Side-chain replacements in a minibinder against a Mesorhizobium tetratricopeptide repeat protein

The starting design is a 91-residue minibinder that lays its strands across the helices of a tetratricopeptide repeat protein from Mesorhizobium. All structures and binding effects here are model predictions, and experiments might show something different.

Target sequence: MLNSEFGPTSDAVLTKARDLADRGIALSPDQATAHRIQSLVRLNMREHEAAEHHLRIALELNPGDADCIEQMGHLLTMRCRPLDALAWLARAIRINPLHPHWYQYDRALALYMLGEYRTAAEALELATRPRPWIRTRLAACYAQLGEMQAARRQTALISADGSNFSPLDHARTGIPFENASDAEHLADGVSLALG

Starting binder: MLRVWEIEDKDGKKLPILSFYNPYREAIFIMVLDEDGEVYYYEIRIDDDDVKAKPLNNSSVNFEVELEVDDDGKKKVYHIDVDGNKITVKR

A model of the two together, with the target as the first chain:
Amino acid sequence: MLNSEFGPTSDAVLTKARDLADRGIALSPDQATAHRIQSLVRLNMREHEAAEHHLRIALELNPGDADCIEQMGHLLTMRCRPLDALAWLARAIRINPLHPHWYQYDRALALYMLGEYRTAAEALELATRPRPWIRTRLAACYAQLGEMQAARRQTALISADGSNFSPLDHARTGIPFENASDAEHLADGVSLALG
Amino acid sequence: MLRVWEIEDKDGKKLPILSFYNPYREAIFIMVLDEDGEVYYYEIRIDDDDVKAKPLNNSSVNFEVELEVDDDGKKKVYHIDVDGNKITVKR
């Protein structure tokens, strides 16, 4: 019999997810994957210190895993440490030179938080068929650079996609930033792009 | 997007499931807890018309699940059949 459930994420669901991930660790404490999954769960709960703790355990268990190293870079961006994040992302890219483009998209967010908007845009421009969230971050980069025609081209393409995607909700609540000022930094760029 | 639910395997055994959809990587992670003390992990990568799925450790469970995800404001449903280490995904 097939069972499936679709619903919003609530505090009760997040608590159950944490408890399941803890049971996974208890059953397989030497599996880096168990700690990596707990790190993701804790980040979604906005428990950034716990997320970093488990990810460091995952890296102790499997130190050469480029995807794990990259995940640390993403987490450090979430923790308002974008310069440290760039060092981790550079290491992951060096280990996996054929890396997926989302390594570059995570690098772009760290660059954006440092105010390196041109370099952030160049990393996002690697997308051949940009998803609305990529276009949102591109638009923010262009707006922060004062390139308003380029910014509005991106927001127009988001609207033309026919999705219910909200660029401002992406920036304000869609990214698990530890500090609200980082979400505001991205939302300010998005607001400029929207006019 | 985290989800927690429970499914039945093909023998009627209840299996708690944690799933996580990461739209920024276009990937679904699934953790299945077997009450006999085993845990199984799966990764499903979504690339437009090509969906690839793999176990992240050895798997001996058999189940089917439908996953609904919010993909850029559009709801998509994936039918996933797991037969040990063989995983089939349909849209």
């Amino acid at each position: 019999m097939l069972n499936s459930e679709f619903g919003p994420t609530s505090d009760a669901v997040l608590t159950k997810a944490r408890d399941l991930a803890d049971r996974g660790i208890a059953l397989s404490p030497d599996q880096a994957t168990a700690h990596r999954i707990q790190s993701l769960v804790r980040l979604n709960m906005r428990e950034h210190e716990a997320a970093e703790h488990h990810l460091r355990i995952a890296l102790e268990l499997n130190p050469g895993d480029a995807d794990c190293i990259e995940q640390m870079g993403h987490l450090l961006t979430m923790r308002c440490r974008p310069l440290d994040a760039l060092a981790w992302l550079a290491r992951a890219i060096r280990i996996n030179p054929l890396h997926p483009h989302w390594y570059q998209y995570d690098r772009a967010l760290a660059l954006y938080m440092l105010g390196e908007y041109r370099t952030a845009a160049e990393a996002l421009e690697l997308a051949t068929r940009p998803r609305p969230w990529i276009r949102t971050r591109l638009a923010a980069c262009y707006a922060q650079l004062g390139e308003m025609q380029a910014a509005r081209r991106q927001t127009a393409l988001i609207s033309a996609d026919g999705s219910n995607f909200s660029p401002l909700d992406h920036a304000r609540t869609g990214i698990p930033f530890e500090n609200a000022s980082d979400a505001e930094h991205l939302a300010d760029g998005v607001s400029l792009a929207l006019g | 997007m985290l989800r927690v639910w429970e499914i039945e395997d093909k023998d009627g055994k209840k299996l708690p499931i944690l799933s996580f959809y990461n739209p920024y990587r276009e990937a679904i992670f699934i953790m299945v807890l077997d009450e006999d003390g085993e845990v199984y992990y799966y990764e499903i990568r979504i690339d437009d018309d090509d969906v690839k799925a793999k176990p992240l450790n050895n798997s001996s469970v058999n189940f089917e699940v439908e996953l609904e995800v919010d993909d850029d404001g559009k709801k998509k449903v994936y039918h996933i059949d797991v037969d040990g280490n063989k995983i089939t995904v349909k849209r």

The binder's Leu2, Val4, Leu18, Phe20, Phe29 and Met31 cover a largely nonpolar target surface that includes Ala17, Leu20, Ile37, Leu40 and Val41. Further along, binder Tyr24 rests on the target's Trp133 and His170, binder Arg25 pairs with Glu70 and Asp106, and binder Glu26, Asp71 and Asp72 gather around Arg131. Each round is compared with the reference, the best design so far, which at first is the starting design.

In round 1, N58D is predicted to be binding-neutral. Neither asparagine nor aspartate keeps a steady hold on the target from this binder loop, so the added charge has no evident partner. The reference stays.

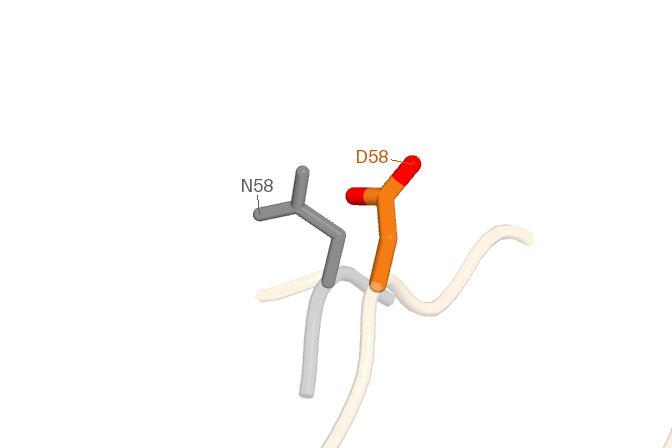
N58D, with no target residue near enough to draw; close-ups show old side chains in gray, new ones in orange and target residues in blue. The close-ups each come from a single predicted structure, whose polar contacts are dashed; only those that persist from model to model count as bonds in the text.

Round 2 tries R3M and L67I: predicted binding holds steady, and neither is kept. Binder Arg3 hydrogen-bonds to the backbone of target Glu5 and leans on Phe6, whereas methionine makes no lasting contact. Position 67 stays off the target with either side chain. The arginine's contacts appear dispensable here.

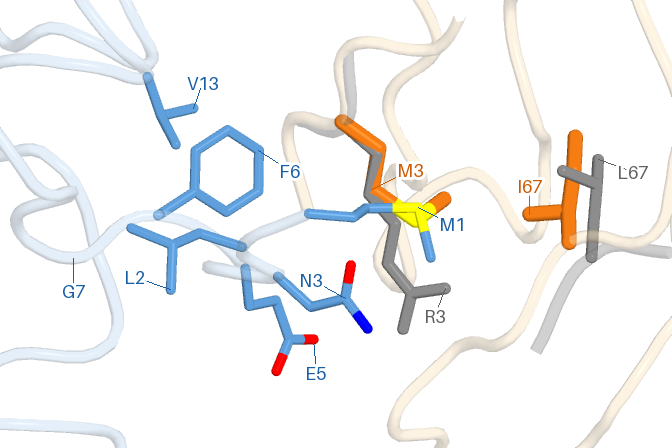
R3M and L67I, with target residues including Glu5, Phe6 and Gly7.

In round 3, the predicted affinity with R3Q and E8R trails that of the reference. Glutamine keeps the contact with target Phe6 but loses the backbone hydrogen bond, and position 8 only grazes the target's N-terminus before and after. The whole binder shifts, taking its Pro16 off target Leu20 and its Phe20 off Leu40. That lost packing may be the cost, though it cannot be assigned to either replacement. Both are dropped.

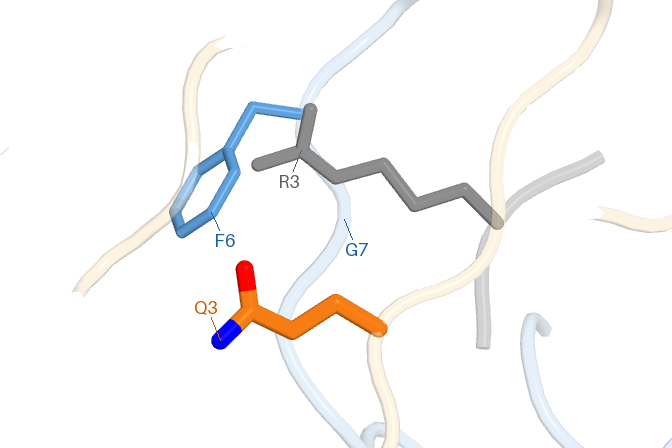
R3Q near target Phe6 and Gly7, with the old binder laid onto the new pose.

Round 4 brings G37Q and G73R, which together make little predicted difference to binding. Position 37 merely brushes target Leu27 in both forms. Unlike the glycine, binder Arg73 packs against the target's Asp161 and Ser163, but it also puts a positive charge near Arg131, so gain and penalty may cancel. The reference is unchanged.

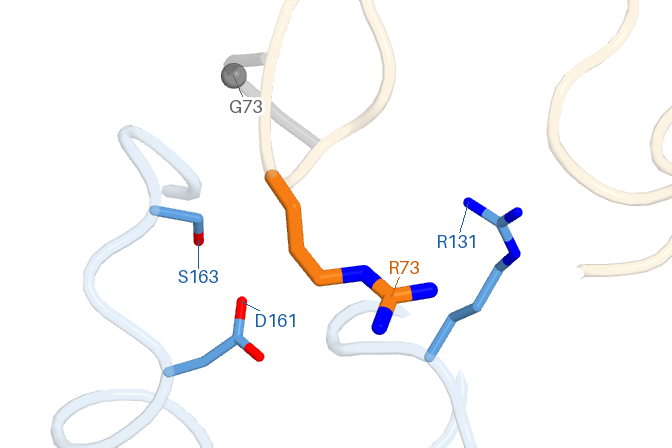
G73R near target Arg131, Asp161 and Ser163, with the old binder laid onto the new pose.

Round 5 tests E8D and E64Y: computed binding stays level with the reference. The two binder glutamates only skim the target's Met1 and Asn3, and their successors make no steady contact. Little seems to depend on these fringe positions, and neither replacement is retained.

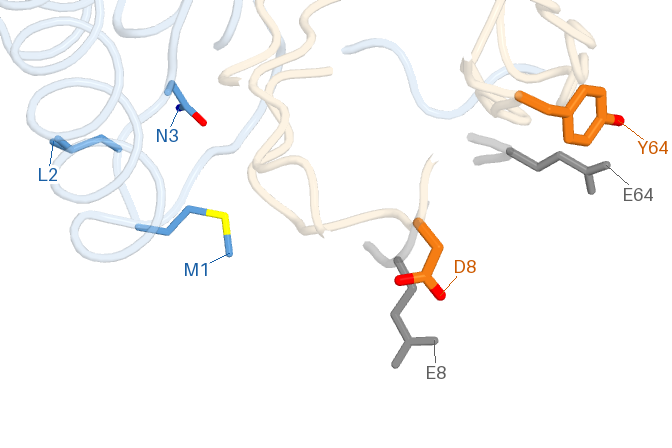
E8D and E64Y, with target Met1, Leu2 and Asn3.

In round 6, the affinity predicted with P16E and E26F exceeds that of the reference. Binder Glu16 keeps the proline's contact with target Leu20 and adds salt bridges to Lys16 and Arg23. Binder Phe26 gives up the glutamate's salt bridge to target Arg131 and instead packs among Trp102, Tyr105, Arg131 and Trp133. An aromatic ring suits such a site, since it can lie against other rings and the flat end of an arginine. Binder Arg45 also gains a salt bridge to target Asp67. Either replacement could account for the gain, and both enter the new reference.

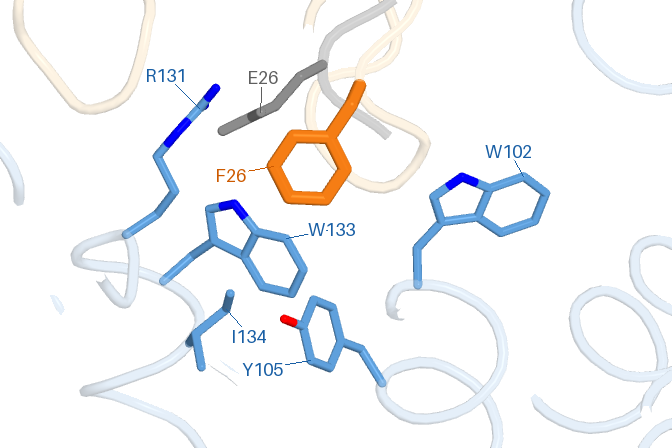
E26F among target Trp102, Tyr105, Arg131 and Trp133.

In round 7, F20I is predicted to help binding. Binder Phe20 touches the target's Leu40 and Asn44, while isoleucine keeps only Leu40, so the contacts do not explain the gain. A smaller, beta-branched side chain favors strand geometry and may simply fit better against the helix. F20I is carried forward.

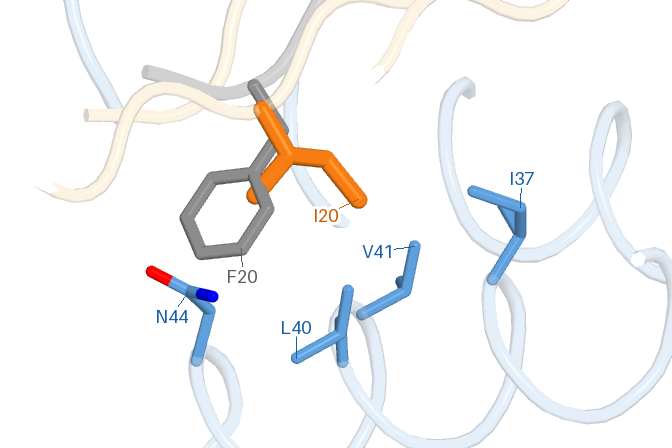
F20I facing target Ile37, Leu40, Val41 and Asn44.

Round 8 combines R25G and D72M: modelled binding deteriorates. Binder Arg25 forms salt bridges with target Glu70 and Asp106 and packs against Trp102, and glycine gives up nearly all of this. At binder position 72, methionine leaves the target's Arg131 and Pro132 for Trp133 and His170, and the backbone hydrogen bond to Ser163 disappears. Leaving the acidic pair without its arginine is a plausible cause, but the two effects are not separated. Both replacements are discarded.

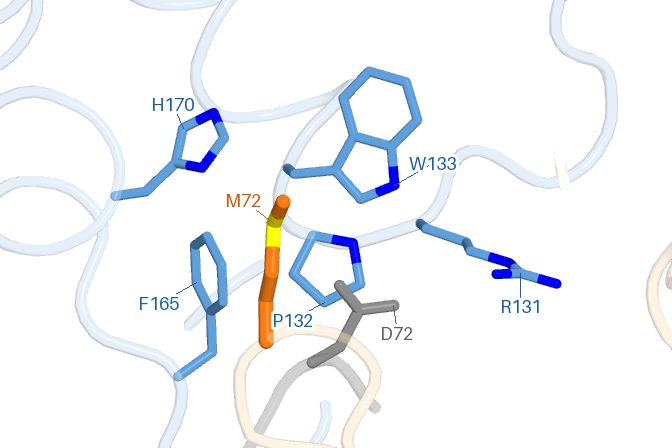
D72M with target Arg131, Pro132, Trp133, Phe165 and His170.

In round 9, the expected affinity with D72Q about equals that of the reference. Glutamine stays against target Arg131 and Pro132, without the aspartate's contacts to Phe165 and Ser163. Position 72 thus seems to need neither the charge nor that hydrogen bond. This points toward R25G in the previous round, although methionine could carry its own penalty. Asp72 stays.

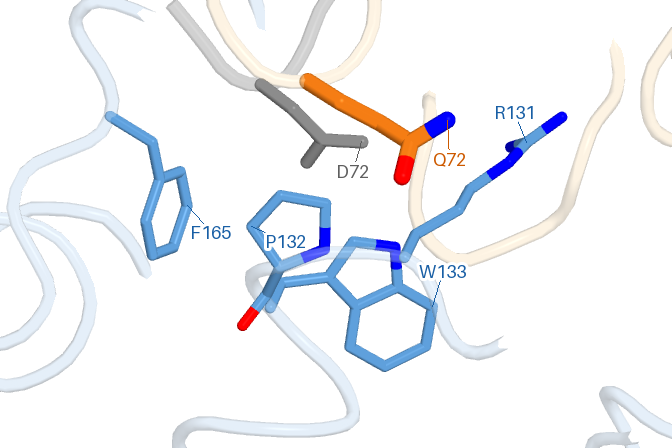
D72Q with target Arg131, Pro132, Trp133 and Phe165.

In round 10, L2N and Y24L are predicted to hinder binding severely. Binder Asn2 touches target Leu14 and hydrogen-bonds to Asn44, but loses the leucine's packing on Val41. Binder Leu24 still meets target Trp133, but loses the tyrosine's packing and hydrogen bond with His170. An amide in a mostly nonpolar site and the lost polar anchor could both contribute. Neither replacement is kept.

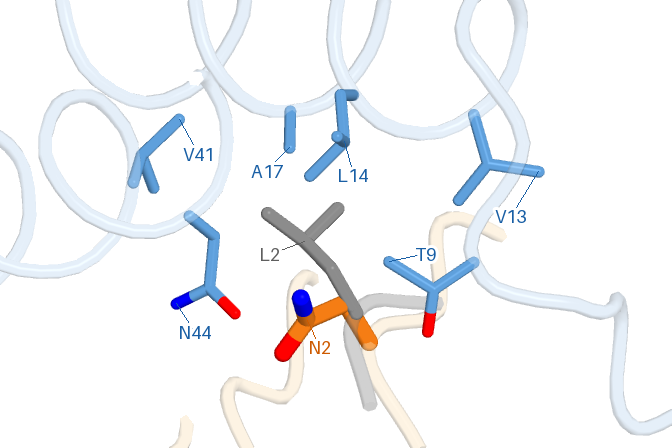
L2N with target residues including Leu14, Ala17, Val41 and Asn44.

Round 11 pairs L2F with L18A: predicted binding is essentially unchanged. Binder Phe2 keeps the target's Val41 and Asn44 and extends to Leu14, Ala17 and Met45, while binder Ala18 touches Ala17 as the leucine does. Meanwhile, binder Val4 leaves target Leu20 and binder Ile20 leaves Leu40. The nonpolar surface seems to accept this redistribution of bulk without rewarding it, and the reference stands.

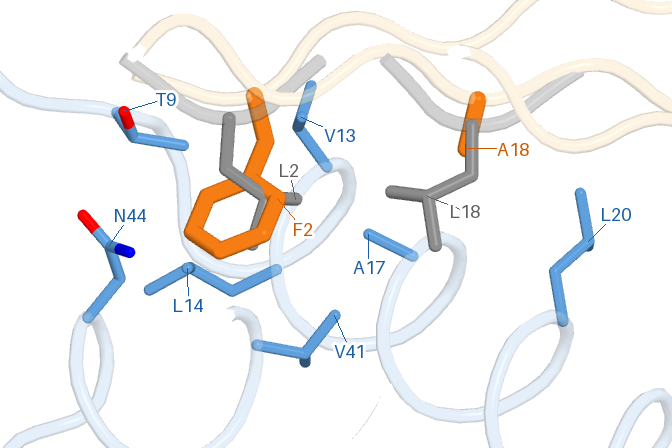
L2F and L18A, with target residues including Leu14, Ala17, Leu20 and Val41.

In round 12, the computed affinity with I17L matches that of the reference. Both isomers make only glancing contact with target Leu20, so the swap changes little at the interface. It is not adopted.

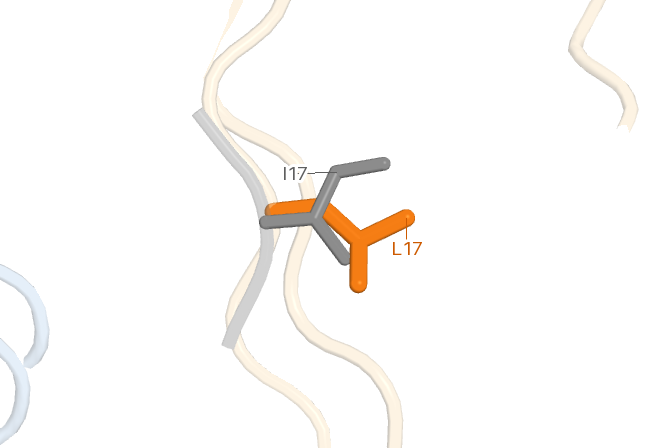
I17L, with no target residue close enough to be drawn.

In round 13, Y24I is predicted to weaken binding. Isoleucine touches the target's Glu5, Phe6 and Trp133 but, like leucine in round 10, loses His170. Its neighbors also suffer: binder Arg25 loses its salt bridge to target Asp106, and binder Phe26 comes away from Trp102 and Tyr105. This single replacement suggests that Tyr24 helps seat the whole loop, and the tyrosine remains.

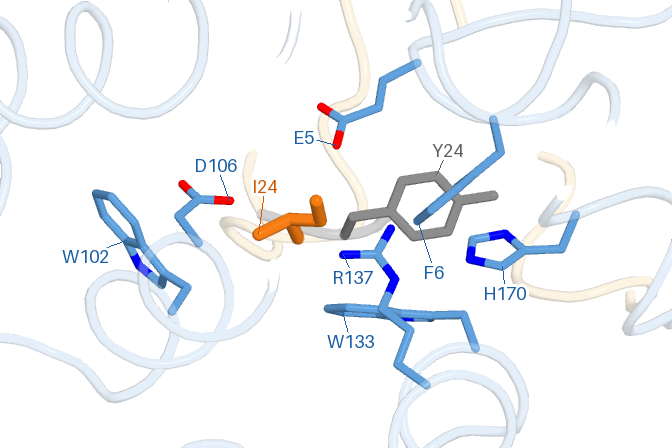
Y24I with target residues including Glu5, Phe6, Trp133 and His170.

Round 14 tries Y24D and L33Q: modelled binding holds at about the level of the reference. Binder Asp24 also loses target His170 and sits near the like-charged Asp106, but it keeps Trp133 and hydrogen-bonds to His74. Binder Gln33 keeps the leucine's contact with target Arg23 and adds packing and a hydrogen bond to the backbone of Leu20. Position 24 may therefore need a hydrogen-bonding group more than a ring, unless Gln33 is masking a loss. The pair is not carried forward.

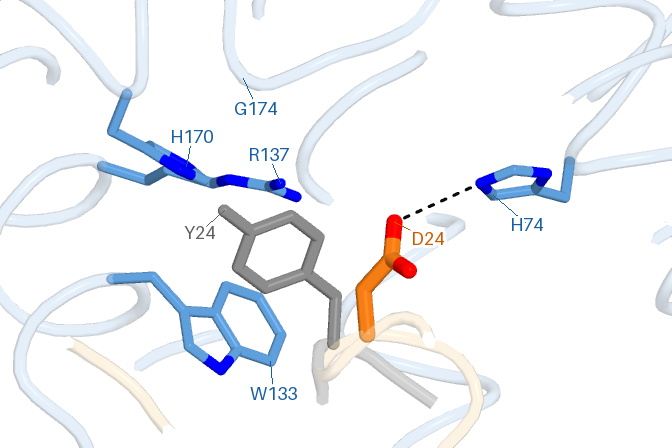
Y24D with target His74, Trp133, Arg137, His170 and Gly174.

In round 15, the predicted affinity with F29D surpasses that of the reference. Binder Phe29 packs on target Leu40 in the reference, whereas aspartate forms a salt bridge with Arg36. At this border of the nonpolar surface, pairing with the arginine appears to be worth more than the ring's packing. The replacement is kept.

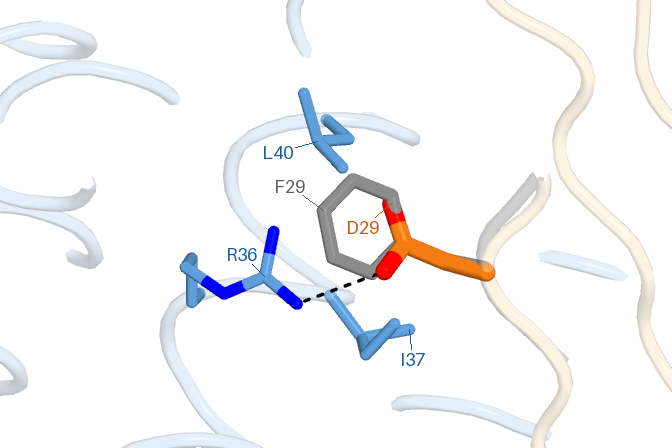
F29D beside target Arg36, Ile37 and Leu40.

The best design overall carries P16E, F20I, E26F and F29D. Its predicted binding is far better than that of the starting design, and its interface is modelled with confidence.

Final binder: MLRVWEIEDKDGKKLEILSIYNPYRFAIDIMVLDEDGEVYYYEIRIDDDDVKAKPLNNSSVNFEVELEVDDDGKKKVYHIDVDGNKITVKR

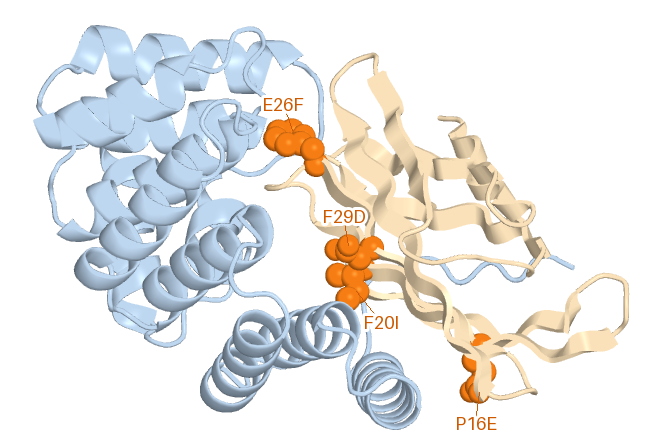
The final complex, with the target in pale blue, the binder in pale orange and side chains that differ from the start as orange spheres.

The predictions favor a nonpolar center with matched charges around it. Binder Leu2, Val4, Leu18, Ile20 and Met31 cover the target surface around Ala17, Leu20, Leu40 and Val41, with isoleucine preferred to phenylalanine at position 20. On the border, they favor aspartate at binder position 29, opposite target Arg36. They also favor glutamate at 16, opposite Arg23, together with phenylalanine at 26, among Trp102, Tyr105 and Trp133, though these two were tested only as a pair. In the adjoining binder loop, the favored side chains are arginine at 25, for target Glu70 and Asp106, and a hydrogen-bonding residue such as tyrosine at 24.

The predictions argue against an aliphatic side chain at binder position 24 and, less firmly because each came with a second replacement, against glycine at 25 or asparagine at 2. Replacements at positions that hardly reach the target, such as 17, 58, 64 and 67, bring no predicted gain.